A binder for the tail fiber assembly protein of Pantoea ananas faces a surface of mixed chemistry. The site combines a helical stretch, where aromatic and aliphatic side chains lie among charged and polar ones, with a strand and loops rich in small and nonpolar residues. A single small protein, here a 66-residue helical minibinder, has to be compatible with both.

Target sequence: MTKFITVGVNGEITGMYLDDPGGGVELSNEDWNSVGPGYTYFDGKLTPPPEPTDEEIKAQHEAEVKFFNEIEKESRLSFATKKIVVWQTKLLIGRKLTDSESLSLNNWMDYIDALHSIDADTSDKLSWPVAPD

Starting binder sequence: SRRLGVSPEELREAFAEARERKGPRRPVILAVVERLGGRVSPEEFPESLRPYVRFSLEQVRARRQQ

A model of the two together, with the target as the first chain:
Amino acid sequence: MTKFITVGVNGEITGMYLDDPGGGVELSNEDWNSVGPGYTYFDGKLTPPPEPTDEEIKAQHEAEVKFFNEIEKESRLSFATKKIVVWQTKLLIGRKLTDSESLSLNNWMDYIDALHSIDADTSDKLSWPVAPD
Amino acid sequence: SRRLGVSPEELREAFAEARERKGPRRPVILAVVERLGGRVSPEEFPESLRPYVRFSLEQVRARRQQ
């Protein structure tokens, strides 16, 4: 499998391809797996962007952790919503829940309330409530 | 409503796998986009991550057209 890039006049990478695009440069597998935003290409050599400062590394890490916290909260809320949908539908169309179904719905609603109380807009590691059975 | 071509559960799983395989110097998000087969778009991510998402999508797109 061959890997190609196209390169602009300032060495910037303008396109990436697995077939010869015409006017492109072939990359080794190692270079293809290493290349990323800000890399430049001149005379057969990929050059990484300037090494990030410690502050930039920290900021990148914090952004990833924050995003992960948001995904974790959303994933748990999505799962909980799916667990209660049949009971919501029964109530909407005028059916009654059994005592067992009502208990389960209340337990899942308590879980949802607990999730909503957590502010996921943070780069801190969060502790998540335990889902009902 | 903000999620996208993948479920939140699948996205969480992709992050967990990517953290295990990538070294500390390469952003985890690159592996996440690769794992998801490009079923996401840059707008679905915080602005600081979008350049990495775009870059990974270029590589995924190239692979798919083979």
């Amino acid at each position: 499998m061959t890997k190609f890039i196209t390169v602009g006049v300032n060495g910037e990478i303008t396109g990436m391809y697995l077939d010869d695009p015409g006017g492109g440069v072939e990359l080794s597998n190692e270079d293809w797996n290493s290349v990323g935003p800000g890399y430049t290409y001149f005379d057969g050599k990929l050059t990484p962007p300037p090494e990030p400062t410690d502050e930039e590394i920290k900021a990148q890490h914090e952004a990833e952790v924050k995003f992960f916290n948001e995904i974790e909260k959303e994933s748990r809320l999505s799962f909980a919503t799916k667990k209660i949908v049949v009971w919501q539908t029964k109530l909407l169309i005028g059916r009654k829940l059994t005592d067992s179904e009502s208990l389960s719905l209340n337990n899942w609603m308590d879980y949802i309330d607990a999730l909503h109380s957590i502010d996921a807009d943070t780069s801190d590691k969060l502790s998540w409530p335990v889902a009902p059975d | 409503s903000r999620r996208l071509g993948v479920s939140p559960e699948e996205l969480r799983e992709a992050f967990a796998e990517a953290r295990e395989r990538k070294g500390p110097r390469r952003p985890v998000i690159l592996a996440v986009v690769e794992r998801l087969g490009g079923r996401v778009s840059p707008e679905e991510f915080p602005e600081s991550l979008r350049p990495y998402v775009r870059f990974s999508l270029e590589q995924v797109r190239a692979r798919r057209q083979q």

All structures and binding effects described here are computational predictions, and none comes from an experiment. Each mutant is made from the best design so far, called the baseline, and is compared with it. The first baseline is the starting design, which cannot be placed on the target with confidence.

Bearing the I29Q/F45P substitutions, the binder is predicted to bind the target less strongly. Ile29 in its second helix becomes polar, and Phe45 in the following loop trades an aromatic ring for a rigid proline. Neither design has a reliable binding mode, so contacts cannot explain the decline, and the starting design remains the baseline.

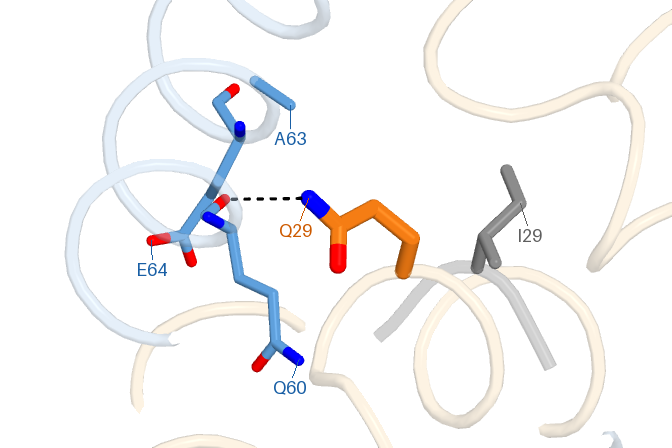
The I29Q substitution near target Gln60, Ala63 and Glu64, with the old side chain in gray, the new one in orange and target residues in blue. Only one of the repeated predictions is pictured each time, with dashes for its possible hydrogen bonds; the text follows the consensus of the predictions, so the two can differ.

E9H/P46Y/R63F leaves the design a weaker binder in the prediction. The substitutions put aromatic rings in the first helix, the loop before the third helix and the third helix itself, while removing a negative and a positive charge. The binder's placement is still uncertain, so no interaction can be blamed, and the mutant is discarded.

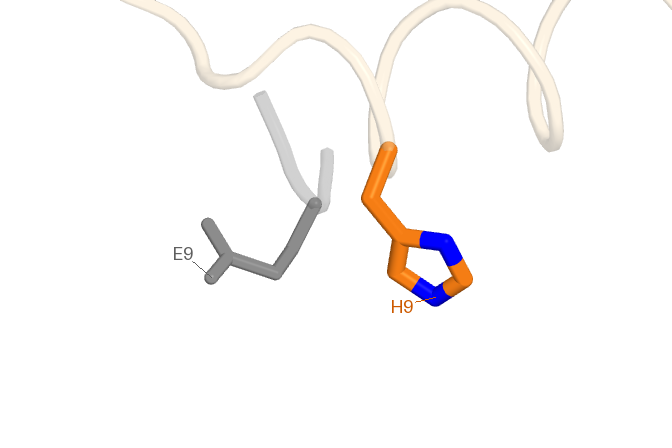
The E9H substitution, with the old binder laid onto the new pose and no target residue near enough to draw.

In silico, the affinity of the R3Q/E9T mutant is about on par with the baseline's. Arg3 in the binder's N-terminal loop and Glu9 in its first helix both become neutral and polar. No defined complex emerges, and neither substitution is kept.

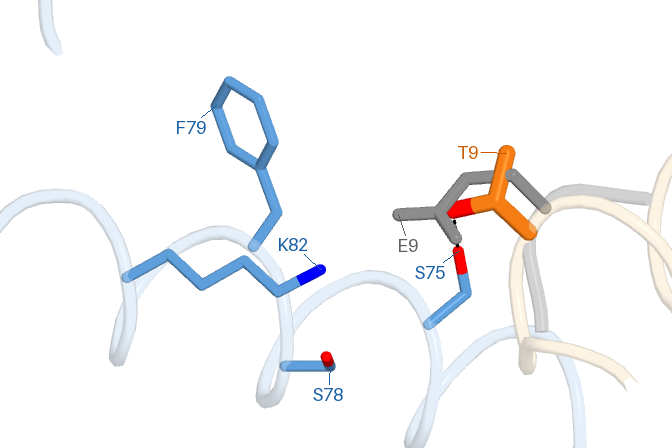
The E9T substitution with target Ser75, Ser78, Phe79 and Lys82.

If the binder is edited by E58L, it is predicted to bind the target far more strongly. A well-defined complex now appears, in which Leu58 of the binder's third helix rests against target Ile13, Thr14, Gly15 and Met16. This stretch, mostly strand, offers no positive charge to compensate a glutamate for the water it sheds, so leucine probably covers it at lower cost. The gain belongs to this single substitution, and the mutant becomes the baseline.

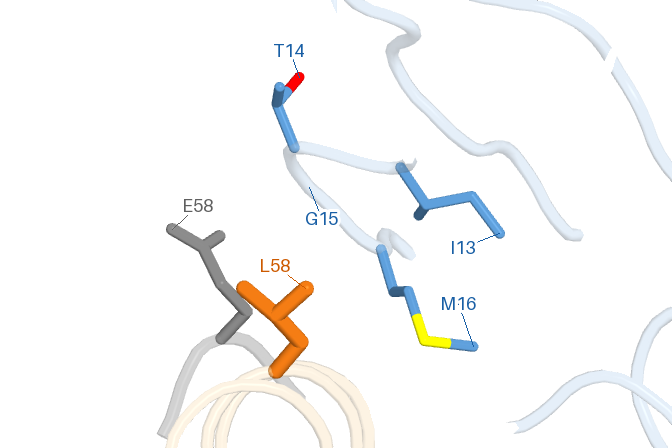
The E58L substitution with target Ile13, Thr14, Gly15 and Met16.

For the E9A/F15M/P46Y mutant, binding is expected to be far weaker than the baseline's. In the baseline, binder Glu9 forms hydrogen bonds to target Ser78 and the backbone of Phe79, and a salt bridge with Lys82. Binder Phe15, also in the first helix, lies against target Phe67 and Phe68, and the binder's loop residue Pro46 meets the same Phe67. The mutant has no dependable binding mode. Polar anchoring and aromatic packing are disturbed together, so their shares in the loss cannot be separated, and all three substitutions are dropped.

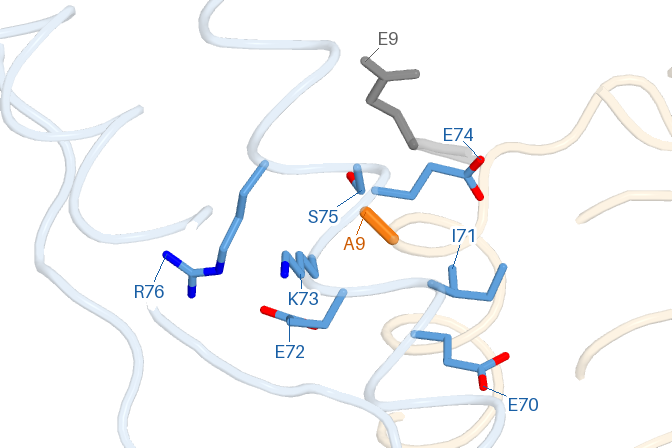
The E9A substitution, with the mutant laid onto the earlier design's pose beside target residues Glu70 through Arg76.

Bearing L11V/Y52L, the binder has roughly unchanged predicted binding strength. Leu11 in the first helix touches target Ile71, which the shorter valine no longer reaches consistently. In the third helix, Leu52 preserves the tyrosine's packing against target Pro37 and Gln60, while binder Ile29 gains a contact with target Glu64. An aromatic ring at position 52 thus seems dispensable, but the baseline stays as it is.

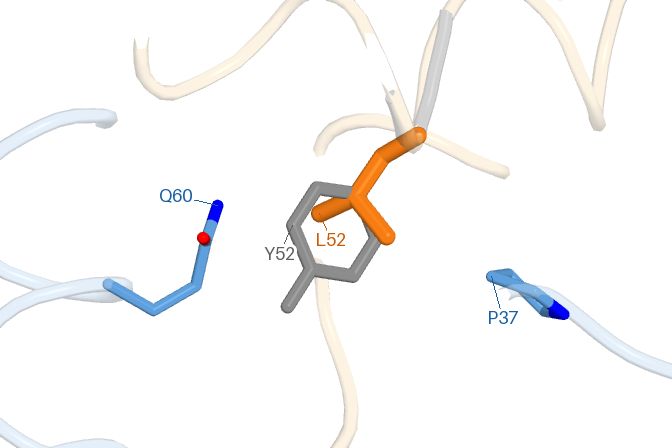
The Y52L substitution with target Pro37 and Gln60.

P8M/P27I/L58D leaves the design an about equally good binder by computation. Met8 in the first helix sits against target Glu74 and Ser75, as the proline does. Ile27 in the second helix gives up the contact with target Gln60, and Asp58 loses the leucine's packing along the strand. Elsewhere, binder Glu9 exchanges its hydrogen bond to target Ser78 for packing against Ser75 and Phe79, binder Arg12 reaches target Ile71, and the backbone of binder Val28 and Ile29 stops bonding to target Glu64.

The contacts do not readily explain why an acid is tolerated at position 58. The shorter aspartate may escape a penalty that glutamate pays, or the other substitutions may compensate. The baseline keeps Leu58, Pro8 and Pro27.

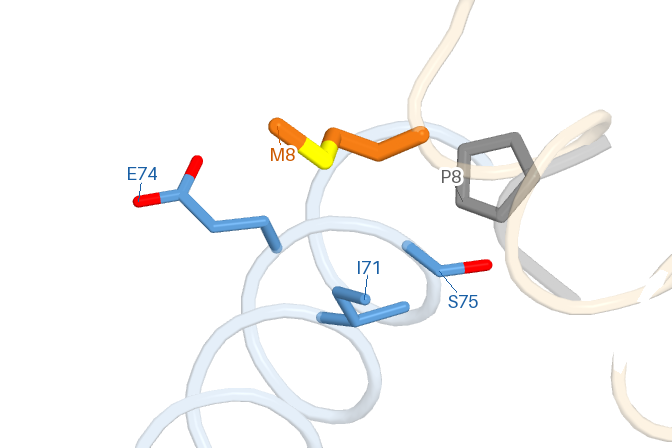
The P8M substitution with target Ile71, Glu74 and Ser75.

In silico, the affinity of the V28I/F55Y mutant is comparable to the baseline's. Ile28 in the second helix retains the backbone hydrogen bond to target Glu64 and adds packing against it. Phe55 in the third helix covers target Met16, Val35, Gly36 and Pro37; tyrosine keeps most of that packing and hydrogen-bonds to the backbone of Val35 and Gly36. Such bonds replace ones to water, which may be why they bring no evident benefit. Neither substitution is carried forward.

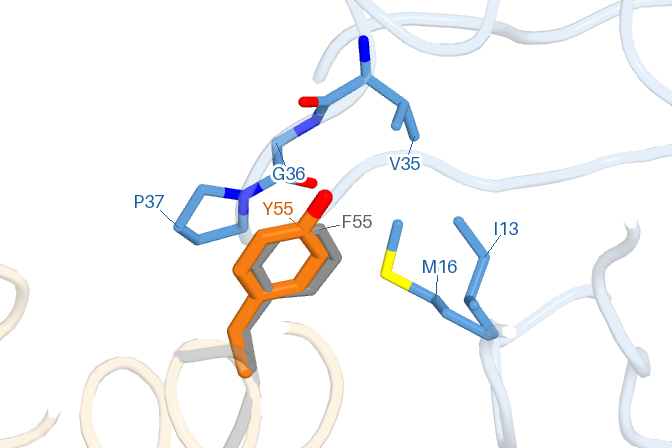
The F55Y substitution with target Ile13, Met16, Val35, Gly36 and Pro37.

If the binder is edited by A16R, it is expected to bind about as strongly as before. Ala16 in the first helix only grazes target Phe68, and the arginine finds no lasting partner, while binder Pro27 loses contact with target Gln60. Position 16 appears to lie at the rim, where a long charged side chain can remain in solvent. The baseline is unchanged.

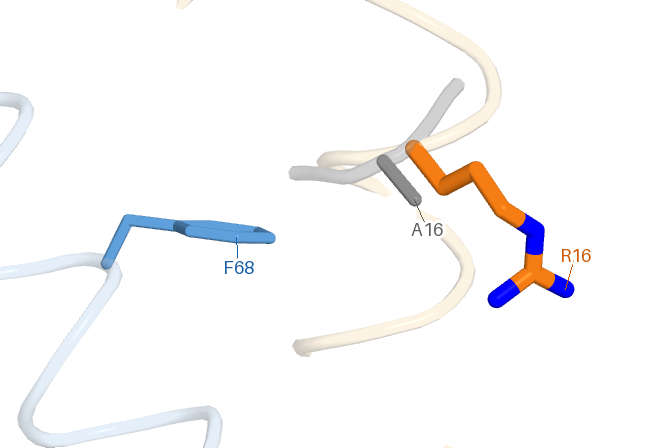
The A16R substitution with target Phe68.

For the R2G/R26E mutant, binding is expected to be stronger than the baseline's. Position 2, in the N-terminal loop, has no persistent contact with the target in either form. Arg26 in the second helix has none either, whereas Glu26 lies against target Pro37. The surrounding interface also rearranges: binder Arg25 forms a salt bridge with target Glu64, binder Pro46 meets that glutamate, and binder Ser48 meets target Gln60. In exchange, binder Pro27 leaves Gln60, and the backbone bonds from binder Val28 and Ile29 to Glu64 disappear.

A better-seated second helix is a plausible cause, although neither substitution is tested alone. Both join E58L in the baseline.

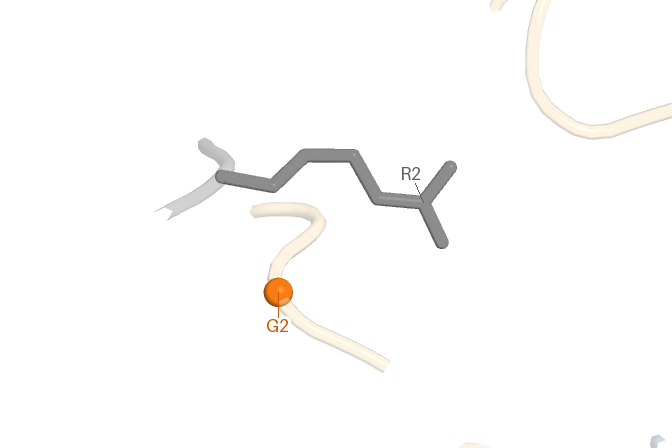
The R2G substitution, with the old binder laid onto the new pose and no target residue within drawing range.

Bearing F55V/L58E, the binder is predicted to bind far less strongly. Its Phe55 and Leu58 lie on adjacent turns of the third helix and together cover target Ile13 through Met16 and Val35 through Pro37. With a small branched residue at one position and glutamate back at the other, the binder can no longer be placed reliably. The result agrees with the earlier effect of removing Glu58, though loss of the ring may also contribute. The mutant is rejected.

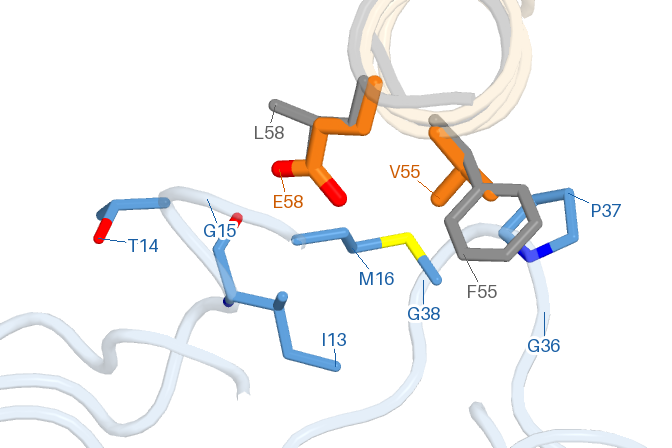
The F55V/L58E substitutions, with the mutant laid onto the earlier design's pose beside target Ile13 through Met16 and Gly36 through Gly38.

R25P/E26K/F55H leaves the design a weaker binder in the model. Pro25 touches target Phe68 but forfeits the salt bridge to Glu64, and Lys26 leaves target Pro37 and merely brushes Gln60 and Glu64. His55 keeps the phenylalanine's packing partners and adds a hydrogen bond to the backbone of target Val35. Among other shifts, binder Glu9 loses its bond to the backbone of target Phe79. The lost salt bridge, the charge reversal and the more polar ring are all possible causes, and none of the substitutions is kept.

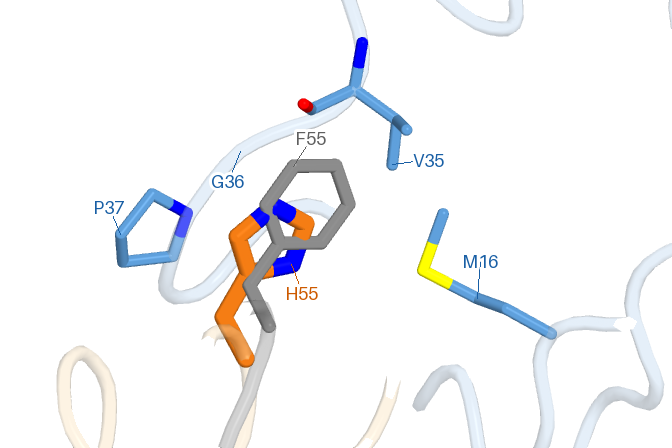
The F55H substitution with target Met16, Val35, Gly36 and Pro37.

In silico, the affinity of the E44D mutant declines relative to the baseline. This binder loop residue only skims target Phe67 at either length, and the differences lie elsewhere. Binder Ser48 loses a hydrogen bond to target Glu64, and binder Pro46 loses its packing there. Meanwhile, binder Gln59 and Ala62 gain contacts with target Met16 and Trp32, respectively, and binder Arg12 is no longer near the like-charged target Arg76. These mixed changes do not clearly explain the decline, and the baseline retains Glu44.

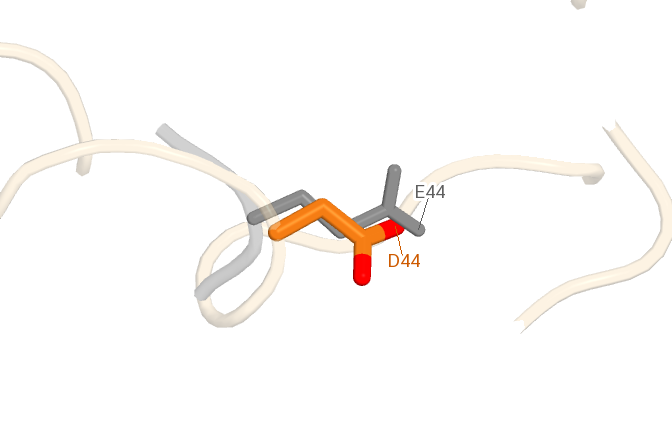
The E44D substitution, with no target residue close enough to draw.

If the binder is edited by E9L/E26M, it is predicted to bind less strongly. Binder Glu9 lies against target Ser75, Ser78 and Phe79, with hydrogen bonds to Ser78 and the Phe79 backbone and a salt bridge to Lys82. Leucine retains only the contact with Ser75. Because Met26 still meets target Pro37, the loss of the polar network is the likelier cause, though it is not isolated. The baseline keeps both glutamates.

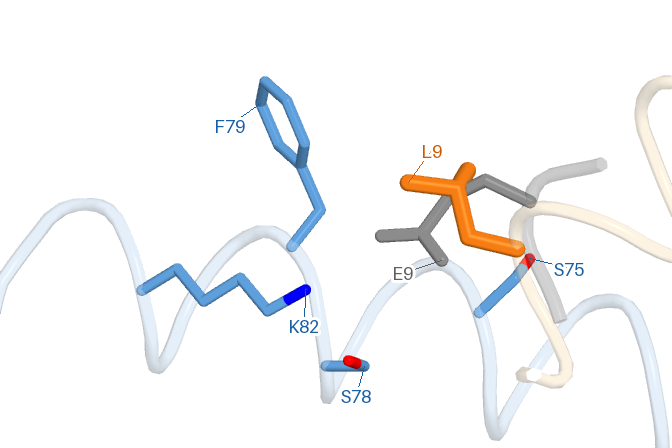
The E9L substitution with target Ser75, Ser78, Phe79 and Lys82.

For the K22F/E26R/E44F mutant, binding is expected to be far weaker than the baseline's. Position 22, in the loop after the first helix, has no regular partner as lysine or phenylalanine, and Phe44 remains at the fringe of target Phe67. Arg26 hydrogen-bonds to target Gln60 instead of resting on Pro37. Binder Pro51 also loses Pro37, and binder Pro46 loses target Glu64. Poorer coverage of Pro37 may contribute, as may exchanging charges for rings that find little target surface to bury. The mutant is set aside.

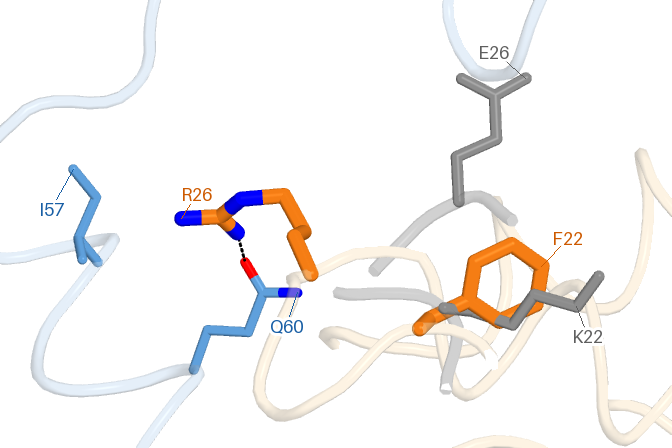
The E26R and K22F substitutions, with the old binder laid onto the new pose near target Ile57 and Gln60.

Bearing K22Y/P24D/E44D, the binder is predicted to bind the target more strongly. All three positions are in loops. Residues 22 and 24 make no sustained target contact before or after, and Asp44 stays marginal to target Phe67. Binder Phe15 even loses its contact with Phe67, and binder Pro46 its contact with target Glu64, so the contacts do not account for the gain. Since E44D alone is unfavorable, the benefit presumably involves K22Y, P24D or both, perhaps through loop conformation or overall charge. All three substitutions enter the baseline.

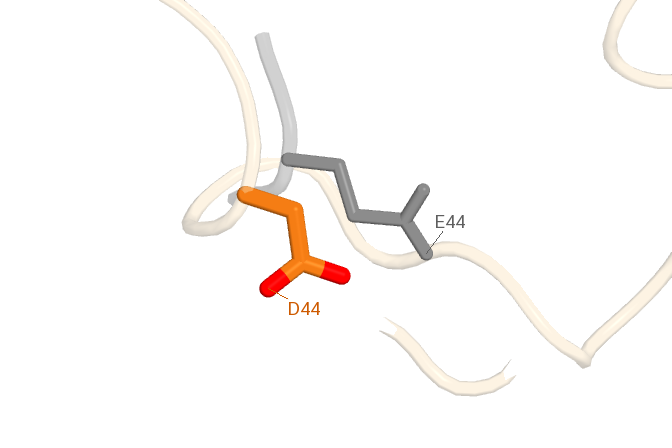
The E44D substitution in the K22Y/P24D/E44D mutant, with no target residue near enough to show.

F45M leaves the design an about equally good binder in the prediction. Methionine at this loop position lies against target Phe67 just as phenylalanine does, suggesting that a flexible nonpolar chain can stand in for the ring. The substitution is not adopted.

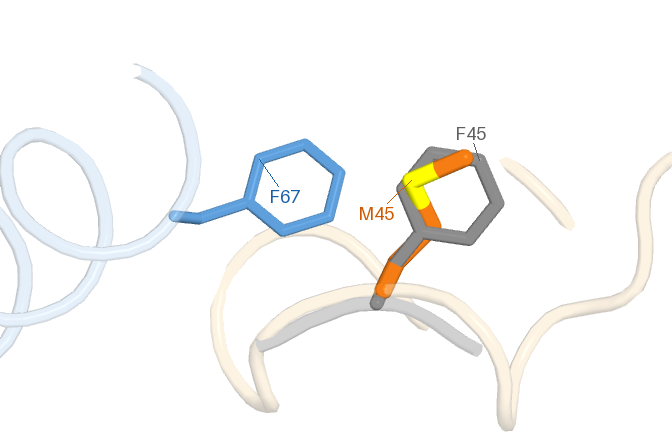
The F45M substitution with target Phe67.

The best design overall is R2G/K22Y/P24D/R26E/E44D/E58L, which has a confidently modelled interface and is predicted to bind far more strongly than the starting design.

Final binder sequence: SGRLGVSPEELREAFAEARERYGDREPVILAVVERLGGRVSPEDFPESLRPYVRFSLLQVRARRQQ

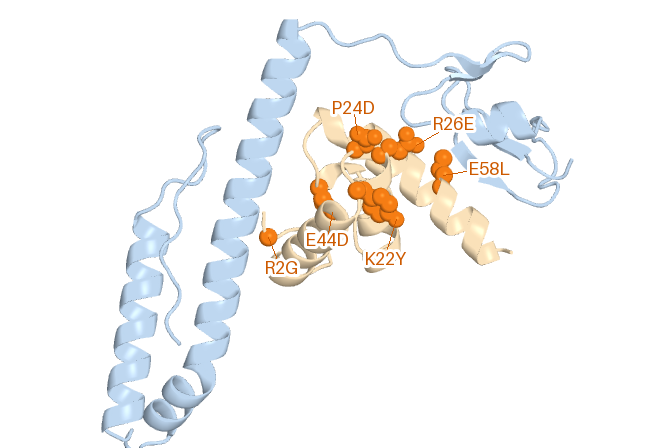
The whole final complex, with the target in pale blue, the binder in pale orange and the side chains that differ from the start as orange spheres.

The predictions favor a binder whose third helix presents a nonpolar face to the target's strand and neighboring loop. Leucine at binder position 58, over target Ile13 through Met16, has the clearest support. An aromatic residue at 55, phenylalanine or tyrosine, covers target Met16 and Val35 through Pro37, with binder Pro51 and a tyrosine or leucine at 52 also meeting Pro37. Along the target's helix, binder Phe15 and Arg19 cover target Phe68, while binder Pro46 and a phenylalanine or methionine at 45 cover target Phe67.

The polar parts of the site favor matched charges: binder Glu9 with target Ser78 and Lys82, binder Arg25 with target Glu64, and binder Arg12, which is never varied, with target Glu72. Glutamate is the preferred residue at binder position 26, although the evidence for positions 9, 25 and 26 comes only from combined substitutions.

The predictions argue against glutamate at binder position 58 and, less directly, against a small residue at 55, a nonpolar one at 9, a positive one at 26 and tyrosine at 46. Extra hydrogen bonds do not reliably improve predicted binding, and loop substitutions are best judged in combination, since one that is unfavorable alone can be part of a better design.